# A nanobody against an Hpt domain-containing protein

The target was an Hpt domain-containing protein from Sphingomonadales.

Target sequence: MALVRPSASSRRCAMQDVDQQRIAQLLTLLGEERLLALGEQFAAALRDLPTQPPAHIGEILHRLKGSAASLGFPGIAGHLAAAEIGDYQLPQLAGHADGIAPCLLAAIHEASRQR

Starting nanobody, numbered sequentially along its chain: QVQLVESGGGLVQAGGSLRLSCAASGRTSSINAMGWFRQAPGKEREIVGAILVNLDFPYYADSVRGRVTISRDYAQNTVYLQMNSLKPEDTAVYYCAALASDNLDDLKSDGGYDYWGQGTQVTVSS

The predicted pose of the binder on its target:
Amino acid sequence: MALVRPSASSRRCAMQDVDQQRIAQLLTLLGEERLLALGEQFAAALRDLPTQPPAHIGEILHRLKGSAASLGFPGIAGHLAAAEIGDYQLPQLAGHADGIAPCLLAAIHEASRQR
Amino acid sequence: QVQLVESGGGLVQAGGSLRLSCAASGRTSSINAMGWFRQAPGKEREIVGAILVNLDFPYYADSVRGRVTISRDYAQNTVYLQMNSLKPEDTAVYYCAALASDNLDDLKSDGGYDYWGQGTQVTVSS
């Protein structure tokens, strides 16, 4: 592909807990561009967690938990569940944001190779 | 058990717009997608579009390219289908449906959806 890949997204996926089957399904439904856009929105929401008002944090964590599982990040969904009950810190959650795009790209590449 | 009630159907002139609503009640926490289907006279029921609930992301069938928008009101458990630039070919009964399956391969097929509304008639006059 002569298309330029985003250089910030070229790093390899460091996460071991990515749902490859779910990401492959999303790739088929949405295409690569829209799937990466969802990943960017999710990563941005993770980055914003430490700055959210305390009155809203519970609803935000609950919603992001569902989003993480549905996007194919069950490990992050587990961390969000722990954060809902105070057993995981918001800055650590935000620290996962930079890994989202590389892991989606890796899973997209794997799905394309197998198909 | 989930109940779905459509509203907003009616008669509209070609080129016009219409917004359909689908109010969901019951055990809605088990729903992974909300879909809109339509069935024209003498034709098979077909998907118009769907929204992936946990990603808040819509999918649209090619047949409605650029003319529809699906959105949600979380507070009222309601999904909307905004249809613009309506054509006589859009005349159909429109159904809201809910997918409880976690298998996204079921998204486009009416046979994969677990709950259905009664339907609302949309008639587009020329």

All structures and outcomes described here were computational predictions, and none was checked by experiment.

## CDR2 and CDR3 against the target's helices

The first candidate made the changes D102E+L104Q in CDR3 of the starting design, which served as the reference. Binder Asp102 had formed a salt bridge and a backbone hydrogen bond with target Arg22, while binder Leu104 lay against target Arg22, Leu26 and Leu29. The candidate ranked far lower, and no reliable binding arrangement emerged. A polar glutamine probably suited the leucine-rich surface poorly, although the longer acid at 102 may have contributed.

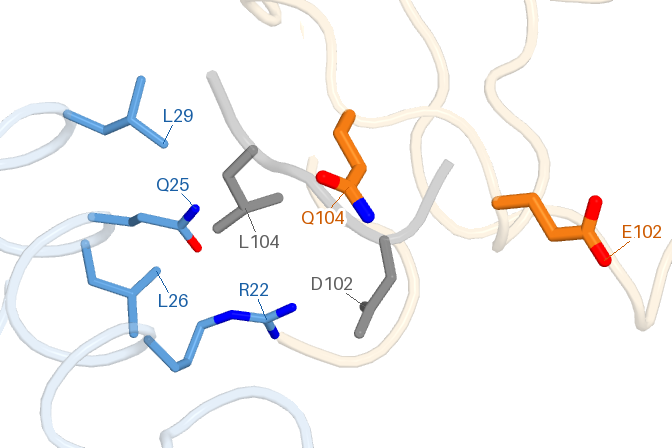
L104Q and D102E laid onto the reference pose near target Arg22, Gln25, Leu26 and Leu29, with old side chains gray, new ones orange and target residues blue. The close-ups each come from a single predicted structure, whose polar contacts are dashed; the description keeps to bonds found in a majority of the models.

Next came L55F+L104P, which paired the same CDR3 position with one in CDR2. Binder Leu55 had nestled among target Leu26, Leu38, Ser67, Ser70 and Leu71. This pair ranked far below the reference and could not be placed on the target with any certainty. Phenylalanine may have crowded that site, and proline may have distorted CDR3, but the effects could not be separated.

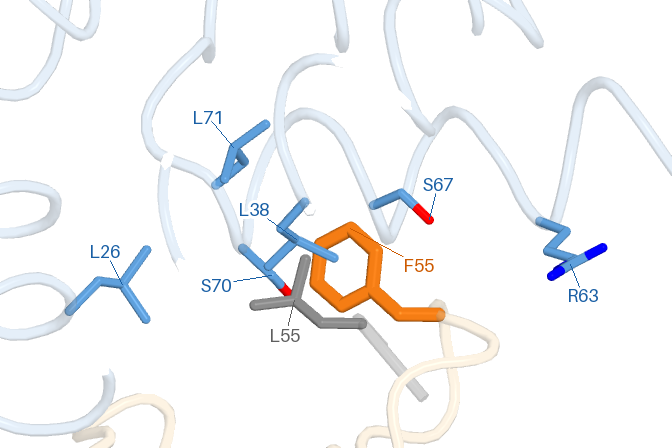
L55F among target Leu26, Leu38, Arg63, Ser67, Ser70 and Leu71.

L55I+F57Y altered binder Leu55 along with Phe57, whose ring had rested on target Leu30, Arg34 and Leu38. The result ranked lower. Ile55 touched only target Leu71, Tyr57 kept Leu30 and Arg34 but lost Leu38, and framework Tyr74 lost its contact with target Arg63. Isoleucine branches closer to the backbone than leucine, so it plausibly filled the site less well, though the tyrosine could share the blame.

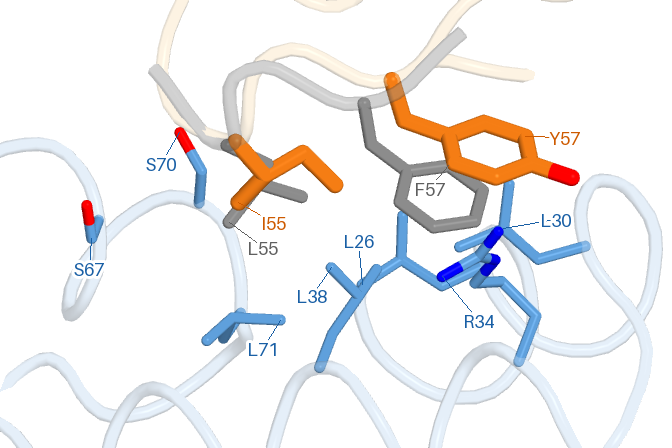
L55I and F57Y beside target Leu26, Leu30, Arg34, Leu38, Ser67, Ser70 and Leu71.

In L55I+D102Q, the same CDR2 leucine was replaced together with the binder aspartate that had paired with target Arg22. The candidate fell far down the ranking, and its position on the target was unresolved. Disturbing both loops at once may have left too little to hold the nanobody in place.

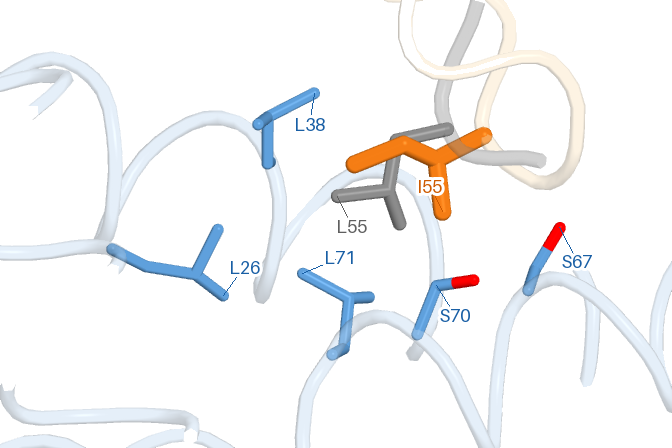
L55I near target Leu26, Leu38, Ser67, Ser70 and Leu71.

## CDR1 and the CDR2 contacts around target Ser67

S29F changed a CDR1 serine that had no consistent contact with the target. It ranked about level with the reference and was not kept. The phenylalanine did not settle against the target either. Elsewhere, binder Lys108 reached target Leu29 and binder Leu55 lost touch with target Leu26, with no evident net effect.

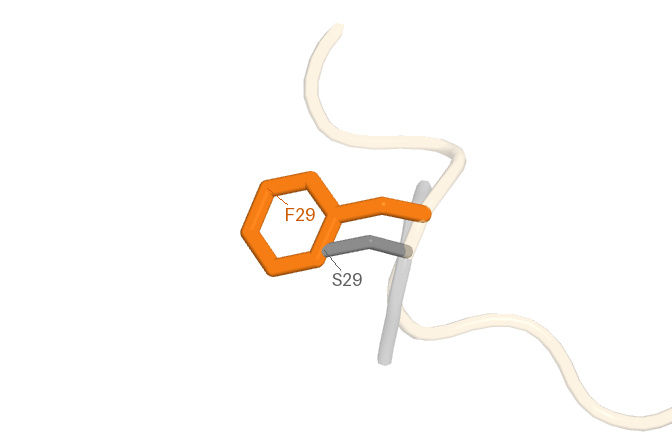
S29F, with no target residue close enough to be drawn.

S29F+N54D combined that CDR1 change with one at binder Asn54, which had sat against target Gly66, with a backbone hydrogen bond to Ser67 and a hydrogen bond to Ser70. This candidate ranked higher and became the reference, carrying both changes forward. Asp54 preserved those interactions, binder Pro58 gained a backbone hydrogen bond to target Arg34, and binder Lys108 again met target Leu29. Since S29F alone had been neutral, N54D was the likelier source of the gain. Aspartate has nearly the shape of asparagine, and its negative charge may have suited a target face bearing several arginines.

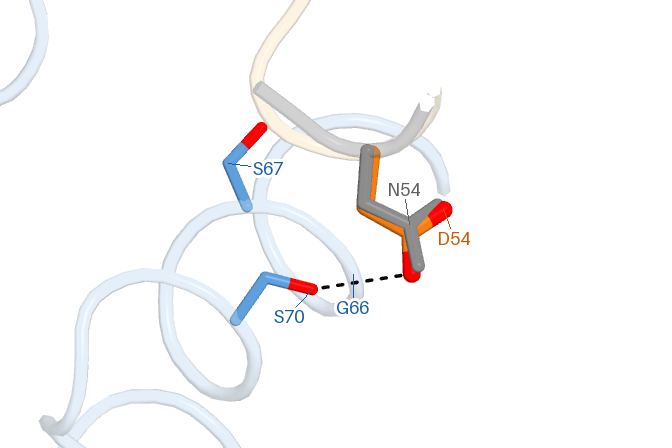
N54D beside target Gly66, Ser67 and Ser70.

L55F+Y59N followed. In the new reference, binder Leu55 touched target Leu38, Ser67, Ser70 and Leu71, and binder Tyr59 leaned on target Leu29. The ranking was far lower, and the prediction gave no dependable complex. Extra bulk at 55, the loss of an aromatic cover for target Leu29, or both could have been responsible.

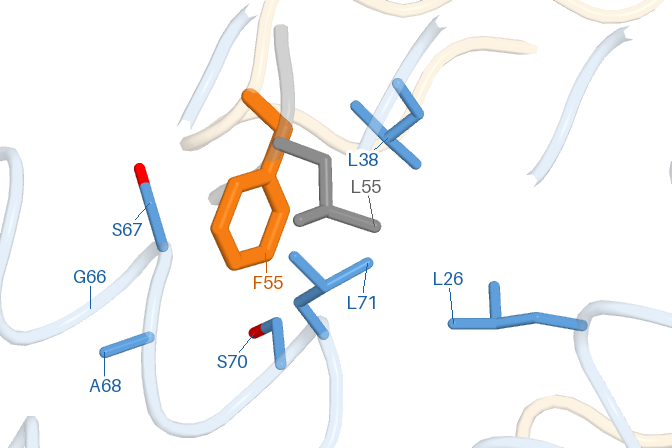
L55F laid onto the reference pose among target Leu26, Leu38, Gly66, Ser67, Ala68, Ser70 and Leu71.

## CDR2 around target Arg34 and its neighboring leucines

The single change F57E replaced the binder ring lying across target Leu30, Arg34 and Leu38. It ranked higher and took over as the reference. Glu57 formed a salt bridge with Arg34 while still touching both leucines, although binder Leu55 lost its contact with target Leu38. Glutamate apparently served both sides of this mixed patch, with its methylene groups against the leucines and its carboxylate meeting the arginine.

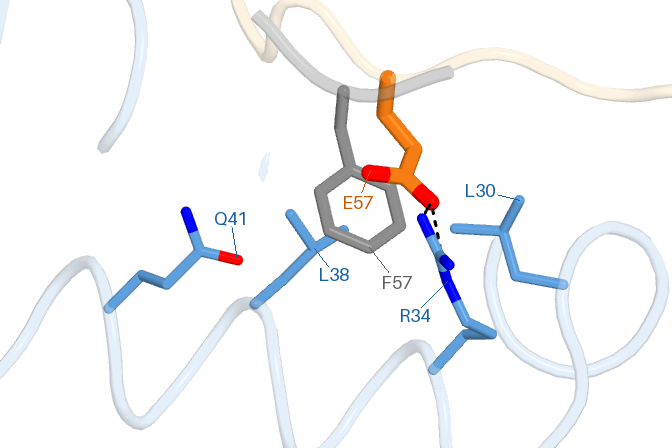
F57E among target Leu30, Arg34, Leu38 and Gln41.

E57D then shortened that side chain, which had spanned target Leu30, Arg34 and Leu38, by one methylene. The candidate ranked far lower. Asp57 retained the salt bridge and the Leu38 contact but no longer reached Leu30. Charge alone was therefore not enough. The shorter chain probably offered less nonpolar surface and brought its charge too close to the leucines, which would also explain why the uncharged phenylalanine had been workable.

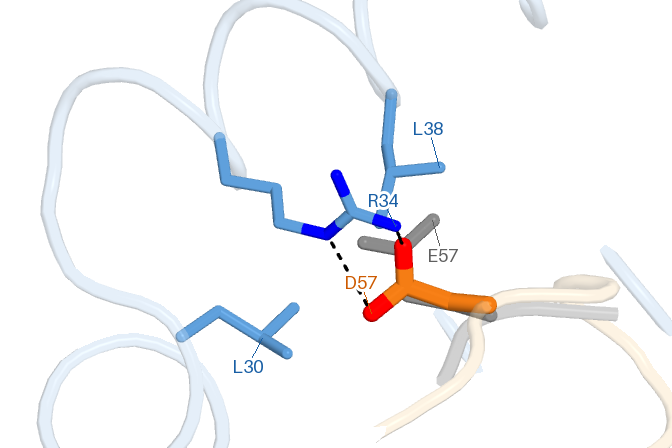
E57D beside target Leu30, Arg34 and Leu38.

With Glu57 still in the reference, L55F+Y59R changed binder Leu55, now against target Leu26, Ser67, Ser70 and Leu71, and binder Tyr59, against target Leu29. This candidate ranked far beneath the reference, with no trustworthy placement on the target. Every candidate containing Phe55 had now behaved this way, which suggested a site too tight for the ring. Each had carried a second change, however, and here the added positive charge could also have been unwelcome.

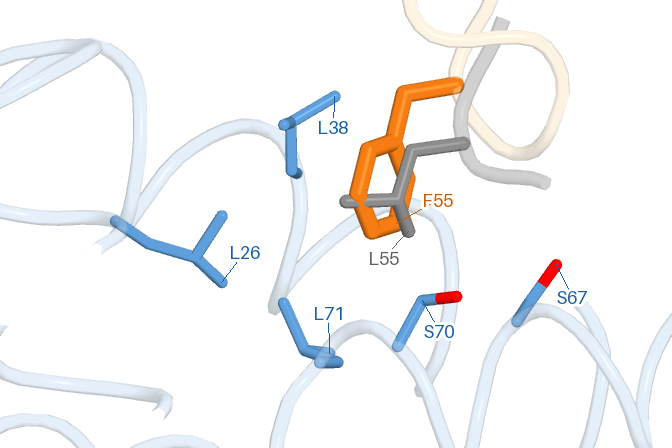
L55F among target Leu26, Leu38, Ser67, Ser70 and Leu71.

## CDR3 and the target helix from Arg22 to Leu29

N103A removed the binder amide that had hydrogen-bonded to target Gln25. A lower ranking followed. Ala103 made no lasting contact with the target, and closer packing of binder Glu57 against target Arg34 did not compensate. The hydrogen bond, which alanine's methyl group cannot make, seemed to be a useful part of the interface.

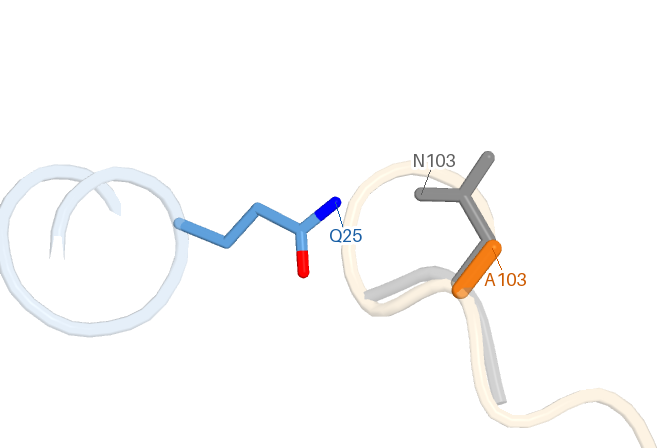
N103A near target Gln25.

D102N neutralized binder Asp102, which in this reference met target Arg22 only through a backbone hydrogen bond. The ranking was essentially unchanged, so the aspartate stayed. Asn102 kept that bond, and binder Glu57 again lay closer against target Arg34. The charge at 102 thus appeared dispensable in this setting. Whether the longer glutamate and glutamine had done harm earlier remained open, since neither was tried alone.

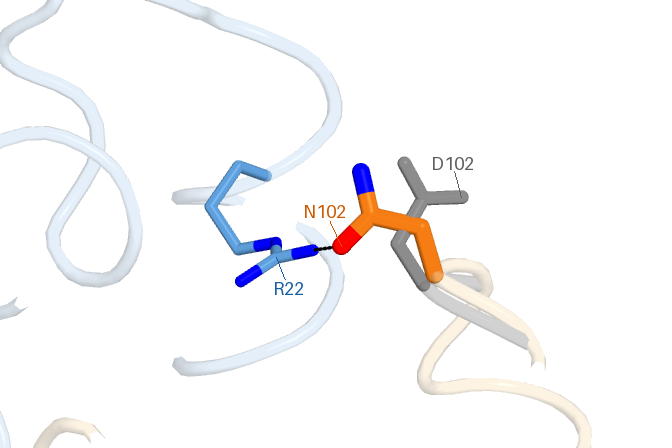
D102N beside target Arg22.

K108F put an aromatic ring in place of the binder lysine that had rested against target Leu29. It ranked far lower than the reference. Phe108 still touched Leu29, but binder Leu104 lost its contacts with target Gln25 and Leu26. New packing of binder Glu57 on target Arg34 and binder Tyr74 on target Arg63 did not make up for this. The rigid ring may have shifted CDR3, drawing a more important hydrophobic residue away from the target.

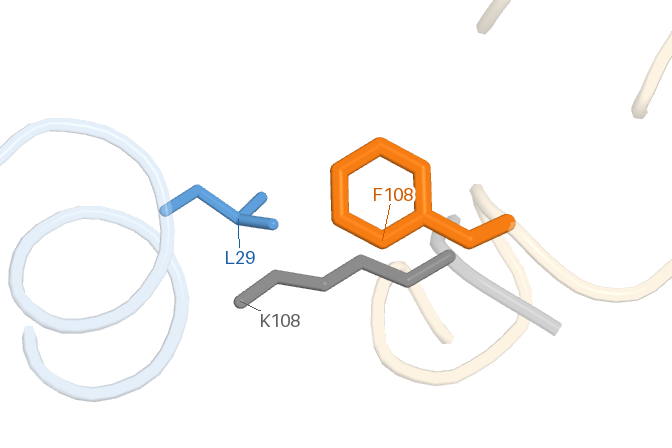
K108F against target Leu29.

Y59D+L107D changed a CDR2 tyrosine and a CDR3 leucine that had both been in contact with target Leu29. The pair ranked far lower, leaving the binding geometry uncertain. Surrounding a leucine with carboxylates would be expected to remove hydrophobic contact and to pull charges out of water with no partner to receive them. How much each change contributed was unknown.

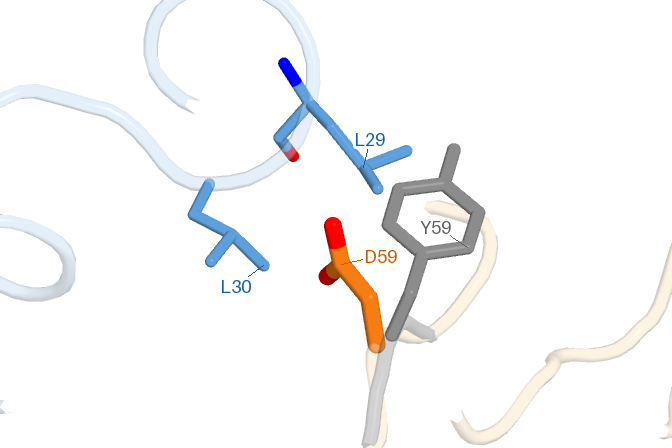
Y59D laid onto the reference pose near target Leu29 and Leu30.

D105E+K108R kept the charges of binder Asp105, which had touched target Gln25, and binder Lys108, which had touched target Leu29. The candidate ranked on a par with the reference and was not carried forward. Glu105 only grazed Gln25, while Arg108 maintained the Leu29 contact. Like lysine, arginine has a flexible carbon chain ending in a charge, and it could probably lie along the leucine without the disturbance seen with phenylalanine.

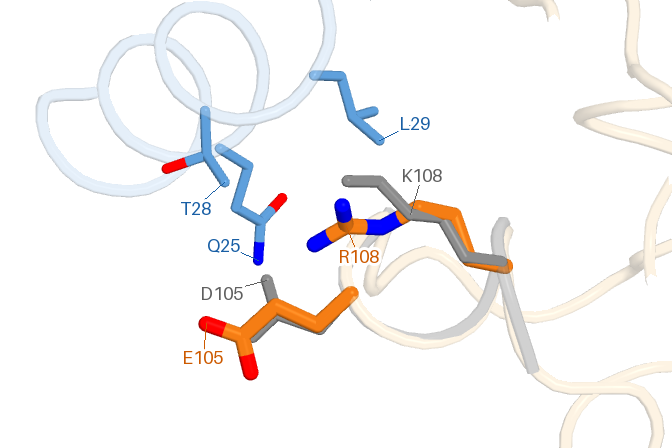
K108R and D105E near target Gln25, Thr28 and Leu29.

## CDR1 and CDR2 at the rim of the interface

N32E+V53W changed binder Asn32 in CDR1 and Val53 in CDR2, neither of which had made a persistent contact with the target. This candidate ranked higher and became the reference. Glu32 formed a salt bridge with target Arg22, whereas Trp53 had no regular target contact. Binder Tyr74 regained its contact with target Arg63, and binder Asp54 lost its hydrogen bond to target Ser70. The new salt bridge was the most visible explanation, but an indirect effect of the tryptophan on CDR2 could not be excluded.

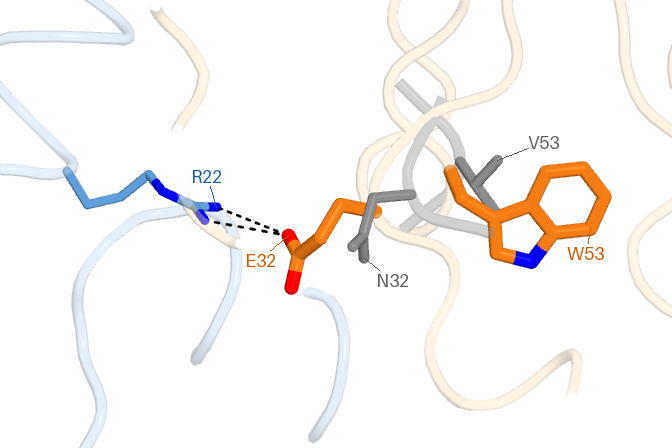
N32E and V53W, with target Arg22.

## The whole interface

The best design overall carried S29F+N32E+V53W+N54D+F57E. It ranked far higher than the starting nanobody, and its interface was predicted with confidence.

Final sequence: QVQLVESGGGLVQAGGSLRLSCAASGRTFSIEAMGWFRQAPGKEREIVGAILWDLDEPYYADSVRGRVTISRDYAQNTVYLQMNSLKPEDTAVYYCAALASDNLDDLKSDGGYDYWGQGTQVTVSS

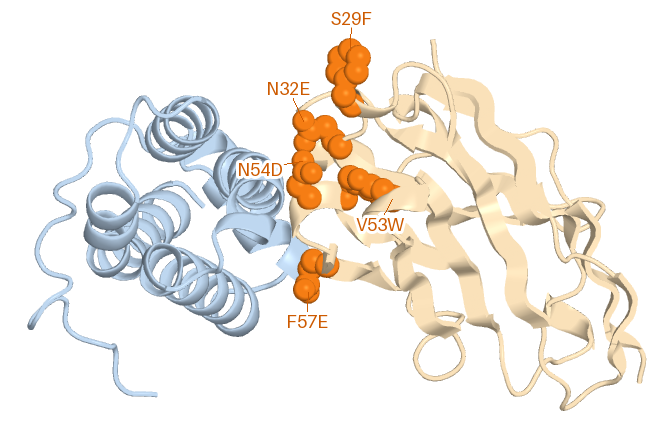
The final complex, with the target pale blue, the binder pale orange and side chains that differ from the start as orange spheres.

The predictions favored a binder that covered the target's leucines with well-fitting nonpolar groups and met the nearby arginines with acids. Binder Leu55 occupied the site formed by target Leu26, Ser67, Ser70 and Leu71, binder Leu104 lay along target Arg22, Gln25 and Leu26, and binder Leu52, Tyr59 and Leu107 gathered around target Leu29. Every candidate that replaced Leu55, Tyr59, Leu104 or Leu107 ranked lower, although always with two changes at once.

Among the binder's polar positions, the clearest preference was for glutamate at 57, long enough to touch target Leu30 and Leu38 while pairing with Arg34. The predictions also favored Asp54 beside target Gly66 and Ser67, Asn103 hydrogen-bonded to target Gln25 and, less certainly, Glu32 facing target Arg22. Position 102 accepted aspartate or asparagine, and 108 appeared to accept either lysine or arginine.

The predictions argued against shortening the binder's acid at 57, removing the amide at 103 and placing phenylalanine at 108. More tentatively, they disfavored a bulkier or differently branched residue at 55, proline at 104, and polar or charged replacements at 59, 104 and 107, where the binder covered the target's leucines.